# Nanobody substitutions against a GntR family regulator

The target is a GntR family transcriptional regulator from Actinomycetes.

Target sequence: MREALQRLQTDGWVDLRPAQGAFVHTPTEEEADQLLAVRSVLETYSAKLAAEHATASDVKMLRKLQKAGEEALVTANVERLVKANADLHAAVAAIGRNKVLSEMIGLVDRRVRWYYTPIARPRSRDSWNEHAELVTAIADGDVERAGEVMHRHAEQTRQTYHDRKTTEGSTQSD

Starting nanobody, numbered sequentially along the chain: DVQLVESGGGLVQPGGSLRLSCAASESIGEFNPLAWYRQGPGEQRELVAVINAEGKPRYADSVKGRFTISRDNAKNMVYLLMSNLRPEDTAVYYCNRINSEPWGQGTQVTVSS

Here is the predicted structure of the unmutated complex.
């Protein structure tokens, strides 16, 4: 079917099966979940490092980025919300002073944007409330609180992604 | 290497007041946060009060309403105003950045009749 072939082409993955030939591998919901789970681990550590290393100037920068996100909420502009979210998370990673971690978060973030778009609006107010808690924890140098808030934030996003599918499909009973 | 030197300790009666000072050898403008700790005889060092770069304080429950932390970046000073002192406030008090070493000598506060 044309739609199936287009999906296989755009994903660019190949799955070889004996006697059946080559199949383009399509990313699954499991692969999306695995990506979001890795994001949760990386971002949690990133937040802890940021709380350890943030200077007065870093805190001022995070406050400005928080304000930009809150302004994007008022305008309800999806492109501004997505950009503001990416800018805040990138700034948190940069404050942590670990270039390898920042590069890994950057790679994950480019893939996560694809899965985040359908839930950007449902999450937006809650996300920016969580960001405010995070910025406060970083400003206070509260390493454990910063990790806890970021972990909850990342897991709430992951759960919202699942709920968009699970709510439609209902829980299967035995 | 920034040195943080505590002073202002002494002997006071219960209910009394005392102001501790922490002098930095260099600018503290980029420091975030700054804190007072205390260590009683045979006890572990515990966090007493924190002030972040925005001037927002946070306190241990045991000292809320009695102690006030402040910072003066222009003078490179951090202060702890202690009011309504109790014998259990007897300790060596230290000033430091969070997650930082080394520790200074501290300043002794003794609250007794």
């Amino acid at each position: 079917m044309r739609e199936a072939l287009q999906r296989l082409q755009t994903d660019g993955w190949v799955d070889l099966r004996p006697a059946q030939g080559a199949f383009v591998h399509t990313p699954t919901e499991e692969e999306a979940d695995q990506l979001l789970a890795v994001r949760s681990v990386l971002e949690t550590y990133s937040a802890k490092l940021a709380a350890e290393h943030a200077t007065a100037s870093d805190v001022k920068m995070l406050r400005k980025l928080q304000k930009a996100g809150e302004e994007a909420l008022v305008t309800a502009n999806v492109e501004r919300l997505v950009k503001a979210n990416a800018d805040l998370h990138a700034a948190v990673a940069a404050i942590g002073r670990n270039k390898v971690l920042s590069e890994m978060i950057g790679l994950v973030d480019r893939r996560v944007r694809w899965y985040y778009t359908p839930i950007a609006r449902p999450r937006s107010r809650d996300s920016w409330n969580e960001h405010a808690e995070l910025v406060t924890a970083i400003a206070d140098g509260d390493v454990e609180r910063a990790g806890e808030v970021m972990h909850r934030h990342a897991e709430q996003t992951r759960q919202t992604y699942h709920d968009r599918k699970t709510t439609e499909g209902s829980t299967q009973s035995d | 290497d920034v040195q943080l030197v505590e002073s202002g300790g002494g002997l006071v009666q219960p209910g009394g007041s005392l102001r501790l000072s922490c002098a930095a050898s260099e600018s503290i403008g980029e420091f975030n946060p700054l804190a007072w700790y205390r260590q009683g005889p045979g006890e572990q060092r515990e966090l007493v009060a924190v002030i972040n770069a925005e001037g927002k304080p946070r306190y241990a429950d045991s000292v809320k309403g009695r102690f006030t932390i402040s910072r003066d970046n222009a003078k490179n000073m951090v202060y702890l105003l202690m009011s309504n002192l109790r014998p259990e406030d007897t300790a060596v008090y230290y000033c430091n950045r969070i997650n930082s070493e080394p520790w200074g000598q501290g300043t002794q506060v003794t609250v007794s009749s």

All structures and binding effects are computed, not measured.

## Step 1: Glu54Lys

Binder Glu54, in CDR2, rests against target Val59 and forms a salt bridge with Arg63. Glu54Lys is predicted to hurt binding severely, so the starting design remains the incumbent. No reliable complex emerges, plausibly because lysine puts a positive charge beside the arginine.

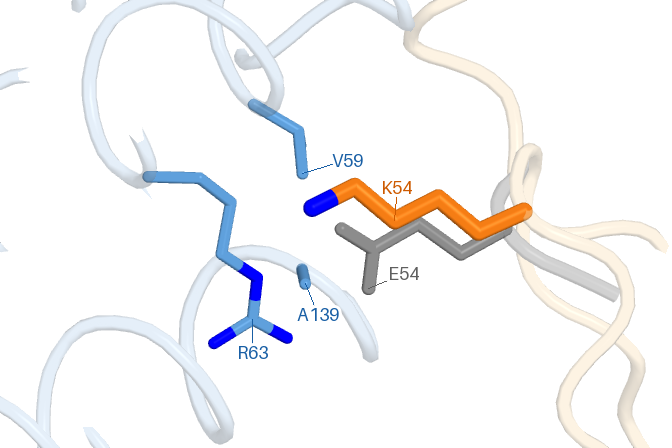
Glu54Lys overlaid on the earlier pose near target Val59 and Arg63, with the old side chain gray, the new one orange and target residues blue. Here and below, any dashes link polar atoms that lie close in one sampled model; the description keeps to bonds found in a majority of the models.

## Step 2: Pro33Thr + Asn99Gly

Binder Pro33, in CDR1, lies against target Asp140 and Gly141, while Asn99, in CDR3, grazes Glu52, Gly141 and Val143. With both substitutions, predicted binding drops sharply, and the pair is discarded. The placement becomes uncertain. Either change could loosen its loop, but their effects cannot be separated.

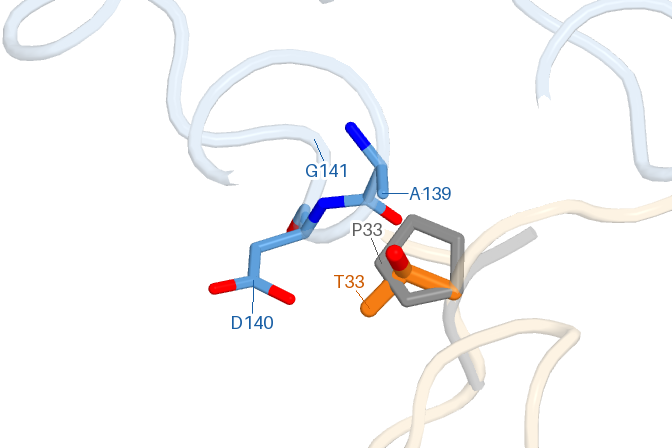
Pro33Thr overlaid on the earlier pose near target Asp140 and Gly141.

## Step 3: Arg58Lys + Ile98Leu

Binder Arg58 only brushes target Asp140, as Ile98 does Gly141. The variant is predicted to engage the target more tightly and becomes the incumbent. Lys58 forms a salt bridge with Asp140, and Leu98 settles against Gly141. Charge pairing could explain the gain, as could a better fit of leucine against the backbone that glycine leaves exposed.

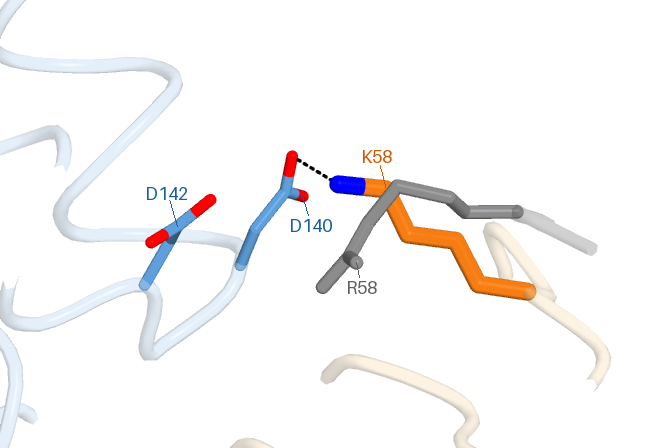
Arg58Lys with target Asp140 and Asp142.

## Step 4: Glu54Trp

Binder Glu54 is again the site, with its contact to target Val59 and salt bridge to Arg63. The tryptophan variant is predicted to bind far worse and is set aside. It has no dependable pose, suggesting that in this background the ring cannot compensate for the lost charge pair.

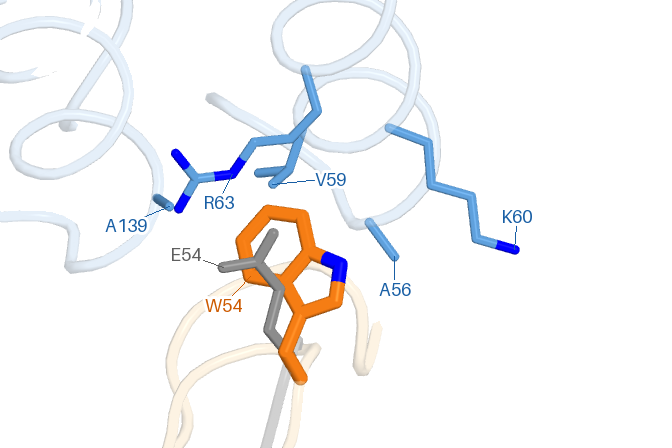
Glu54Trp overlaid on the earlier pose near target Val59, Lys60 and Arg63.

## Step 5: Glu30Asp + Pro33Ala + Lys58Arg

Binder Glu30 hydrogen-bonds to target Thr55 and Ser57, and its backbone pairs with that of Ala56. Pro33 now only skims target residues 139–141, and Lys58 pairs with Asp140. With these substitutions, predicted binding rises, and all three are carried forward.

Asp30 loses Thr55 but keeps the bonds to Ala56 and Ser57, at the start of a target helix, a setting that often suits a short acidic side chain. Ala33 grazes Gly141, while the restored Arg58 hydrogen-bonds to the Gly141 backbone and lies against Asp142.

Other binder residues shift too. Asn52 trades target Asp140 for the Ala139 backbone, Lys56 meets Asp140, and Leu98 reaches Glu52. Binder Asn32 loses a bond to the target Ala54 backbone, and Glu54 leaves Val59. The gain may reflect this broader resettling and cannot be assigned to one substitution.

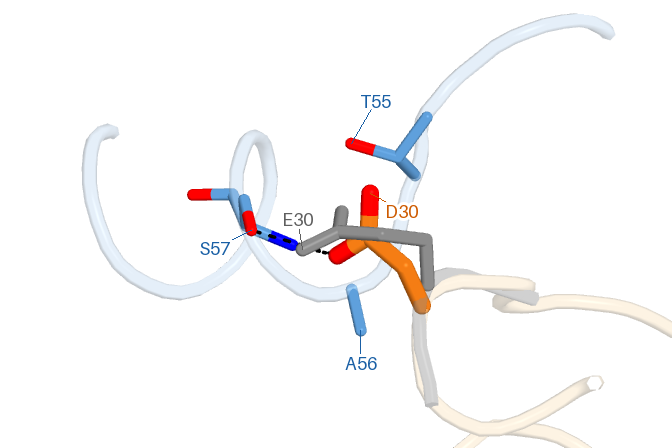
Glu30Asp with target Thr55, Ala56 and Ser57.

## Step 6: Asp30Ser + Glu54Asp + Lys56His

Binder Asp30 holds target Ala56 and Ser57, while Glu54 and Lys56 form salt bridges with Arg63 and Asp140, respectively. The combination greatly lowers predicted affinity and is rejected. No convincing complex forms. Serine removes a charge, aspartate shortens the reach, and histidine is mostly neutral, so several polar links may weaken together.

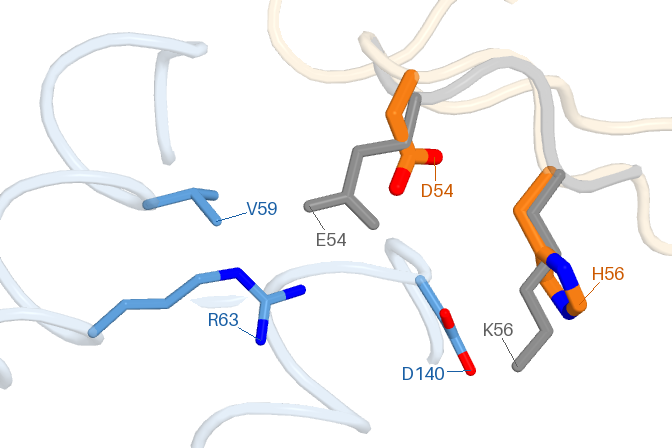
Glu54Asp and Lys56His overlaid on the earlier pose near target Arg63 and Asp140.

## Step 7: Glu54Trp

In this incumbent, binder Glu54 retains only its salt bridge to target Arg63. Glu54Trp is predicted to help binding and is adopted. The ring packs against target Val59, Lys60 and Arg63, probably exploiting the valine and the nonpolar stems of the basic residues.

The same substitution fares badly in step 4, and the two backgrounds differ only by the step 5 changes. Those may position the loop to accommodate the ring, or leave glutamate with less to contribute.

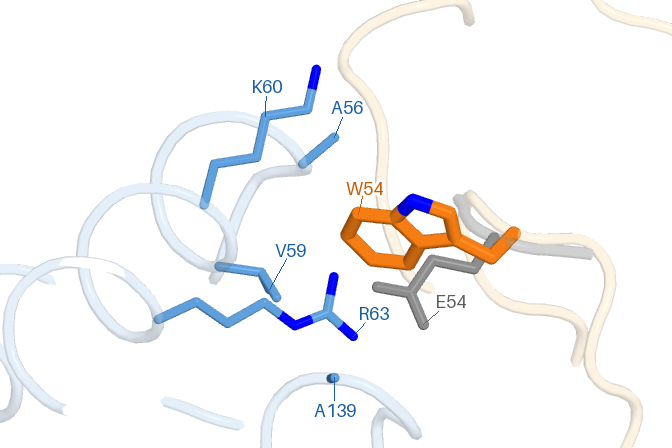
Glu54Trp with target Val59, Lys60 and Arg63.

## Step 8: Asn32Leu + Val50Tyr

Binder Asn32 touches target Thr55 and hydrogen-bonds to the backbone of Ile138 and Ala139, while Val50 is marginally in contact with Asp140. Predicted binding falls steeply, and the incumbent stands. The pose is unresolved. Leucine cannot reproduce the amide's hydrogen bonds, and tyrosine may add crowding.

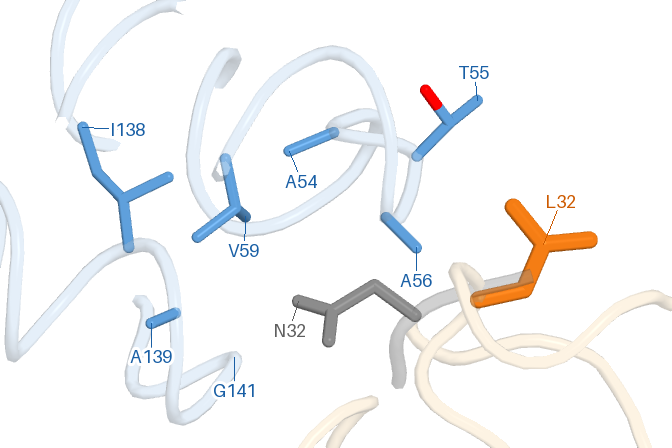
Asn32Leu overlaid on the earlier pose near target Thr55, Ile138 and Ala139.

## Step 9: Asp30Tyr + Asn52Leu

Binder Asp30 bonds to target Ala56 and Ser57, and Asn52 to the Ala139 backbone. The variant is predicted to engage the target far less tightly and is dropped. It cannot be placed reliably. Both changes remove compact polar groups that appear suited to bonding with the target's backbone.

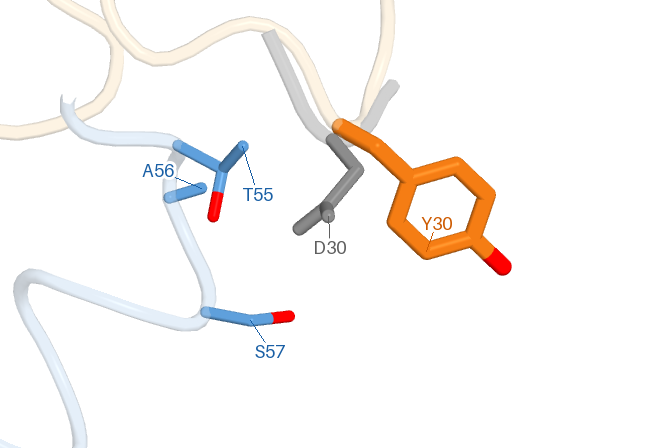
Asp30Tyr overlaid on the earlier pose near target Ala56 and Ser57.

## Step 10: Asp30Tyr + Asn32Arg

Binder Asp30 and Asn32 link CDR1 to target residues 55–57 and 138–139. This variant is predicted to bind much worse and is not retained. No clear binding mode appears. Arginine can donate hydrogen bonds but may be too long here. Tyr30 is shared with step 9, though neither step isolates it.

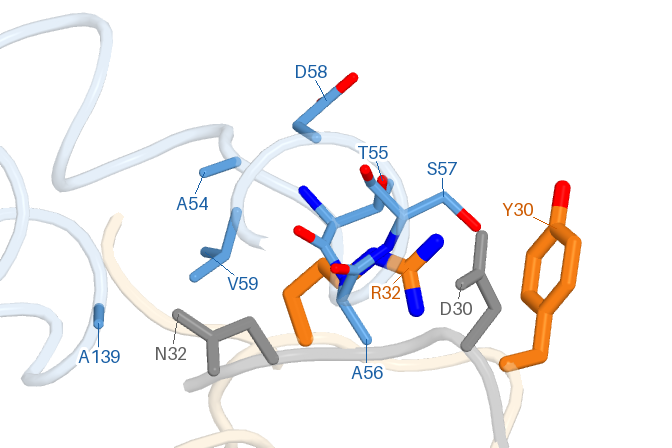
Asp30Tyr and Asn32Arg overlaid on the earlier pose near target Thr55, Ser57 and Ala139.

## Step 11: Arg58Gln

Binder Arg58 bonds to the target Gly141 backbone and rests on Asp142. With glutamine, predicted binding declines sharply, so arginine stays. The variant lacks a credible pose. Both lysine and arginine support modelled complexes, suggesting that this acidic stretch of the target favors a long, positive side chain.

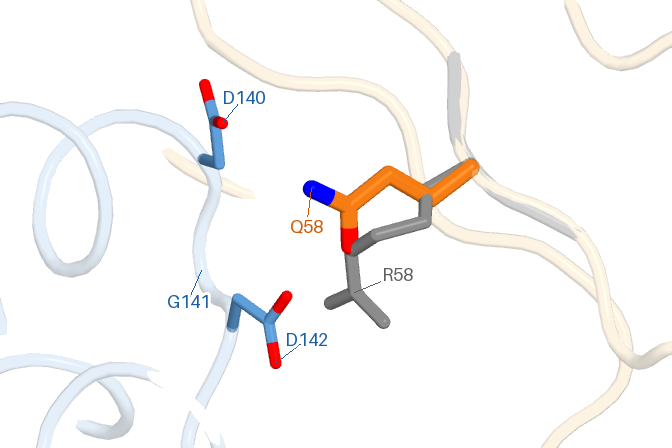
Arg58Gln overlaid on the earlier pose near target Asp140, Gly141 and Asp142.

## Step 12: Asn32Gly

Binder Asn32 spans target Thr55 and the backbone of Ile138 and Ala139. Glycine greatly reduces predicted affinity and is rejected. The complex is no longer well defined. This substitution isolates the position: losing the amide's bonds, perhaps along with some loop rigidity, is the likely cost.

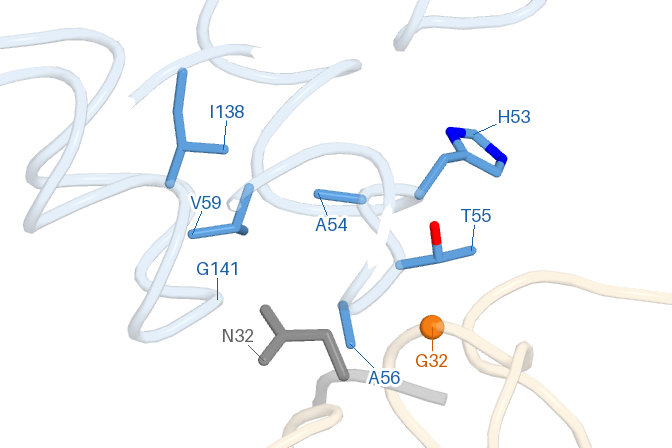
Asn32Gly with target Thr55 and Ile138.

## Step 13: Asn32Ser + Asn52Val + Lys56Tyr

Binder Asn32 and Asn52 both bond to the target Ala139 backbone, and Lys56 pairs with Asp140. The set is predicted to damage binding badly, leaving the incumbent unchanged. No trustworthy pose results. Serine may be too short, valine has no side-chain donor, and tyrosine lacks the charge, but their individual costs are unknown.

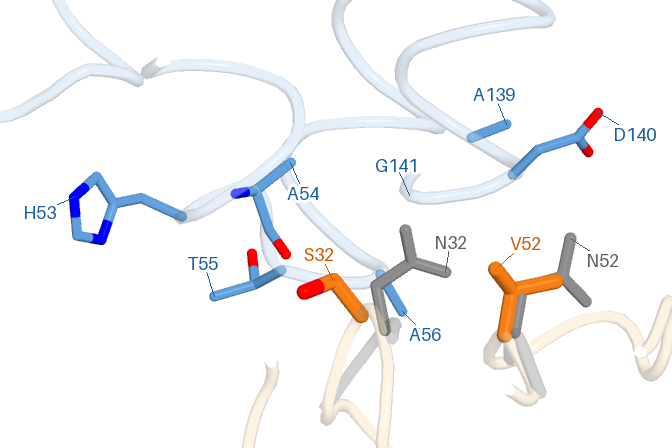
Asn32Ser and Asn52Val overlaid on the earlier pose near target Ala139 and Asp140.

## Step 14: Leu98Arg

Binder Leu98 sits against target Glu52 and Gly141. With arginine, predicted binding drops heavily, and leucine is kept. The placement is uncertain despite the nearby acidic residues. Since isoleucine and leucine are both accommodated, compact nonpolar packing probably matters more here than charge.

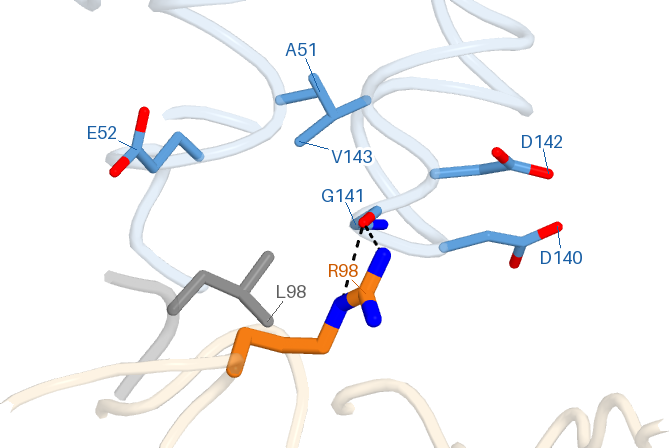
Leu98Arg with target Glu52, Gly141 and Asp142.

## Step 15: Asn52Glu + Ala53Pro + Arg58Leu

Binder Asn52 bonds to the target Ala139 backbone, Ala53 brushes Ala56, and Arg58 engages Gly141 and Asp142. The variant is predicted to bind far more weakly and is discarded. It yields no reliable complex. Glutamate may repel target Asp140, proline may distort CDR2, and leucine removes a positive charge, as glutamine does in step 11.

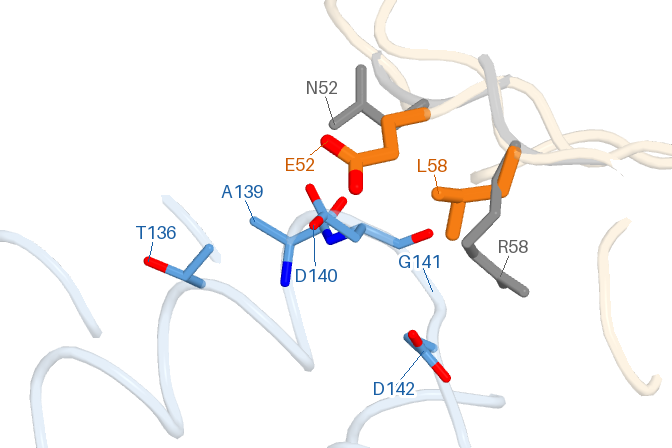
Asn52Glu and Arg58Leu overlaid on the earlier pose near target Ala139, Asp140 and Asp142.

## Step 16: Phe31Ala

Binder Phe31 makes only slight contact with target Ala56. The alanine variant is predicted to bind much worse and is not adopted. Its pose is unresolved, which the lost contact does not explain. The ring may instead support CDR1, holding Asp30 and Asn32 in place.

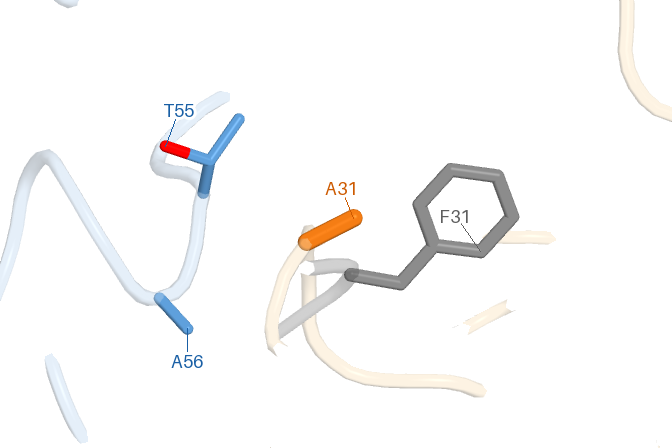
Phe31Ala with target Thr55 and Ala56.

## Final design

The best design is the step 7 variant, which carries Glu30Asp + Pro33Ala + Glu54Trp + Ile98Leu relative to the start. It is predicted to bind far better than the starting nanobody, with a confidently modelled interface.

Final sequence: DVQLVESGGGLVQPGGSLRLSCAASESIGDFNALAWYRQGPGEQRELVAVINAWGKPRYADSVKGRFTISRDNAKNMVYLLMSNLRPEDTAVYYCNRLNSEPWGQGTQVTVSS

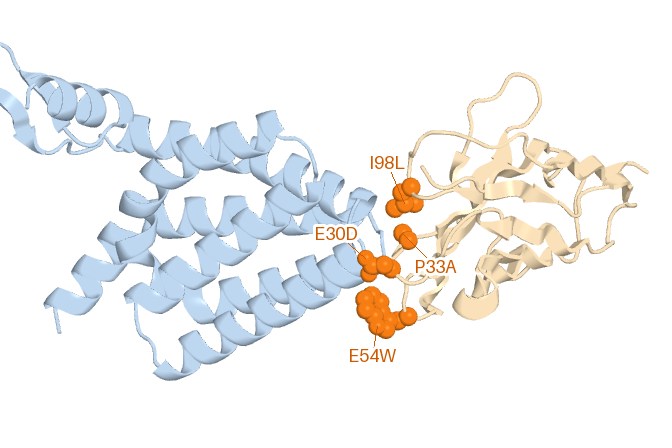
The final complex, with the target pale blue, the binder pale orange and side chains that differ from the start as orange spheres.

## What the predictions favor

In CDR1, the predictions favor short polar side chains: binder Asp30 at target Ala56 and Ser57, and Asn32 at the Ile138 and Ala139 backbone. In CDR2, they favor Asn52 at that same backbone, and basic Lys56 and Arg58 along target Asp140 to Asp142. Binder Trp54 covers target Val59, Lys60 and Arg63, but is favored only once the step 5 substitutions are present. In CDR3, nonpolar Leu98 fits against target Glu52 and Gly141, and Asn99 hydrogen-bonds to that glutamate.

Single substitutions argue against lysine at binder position 54, arginine at 98, glutamine at 58, and stripping the side chain from Asn32 or Phe31. The case for binder positions 30, 52, 56 and 99 is less certain, because they change only in combinations.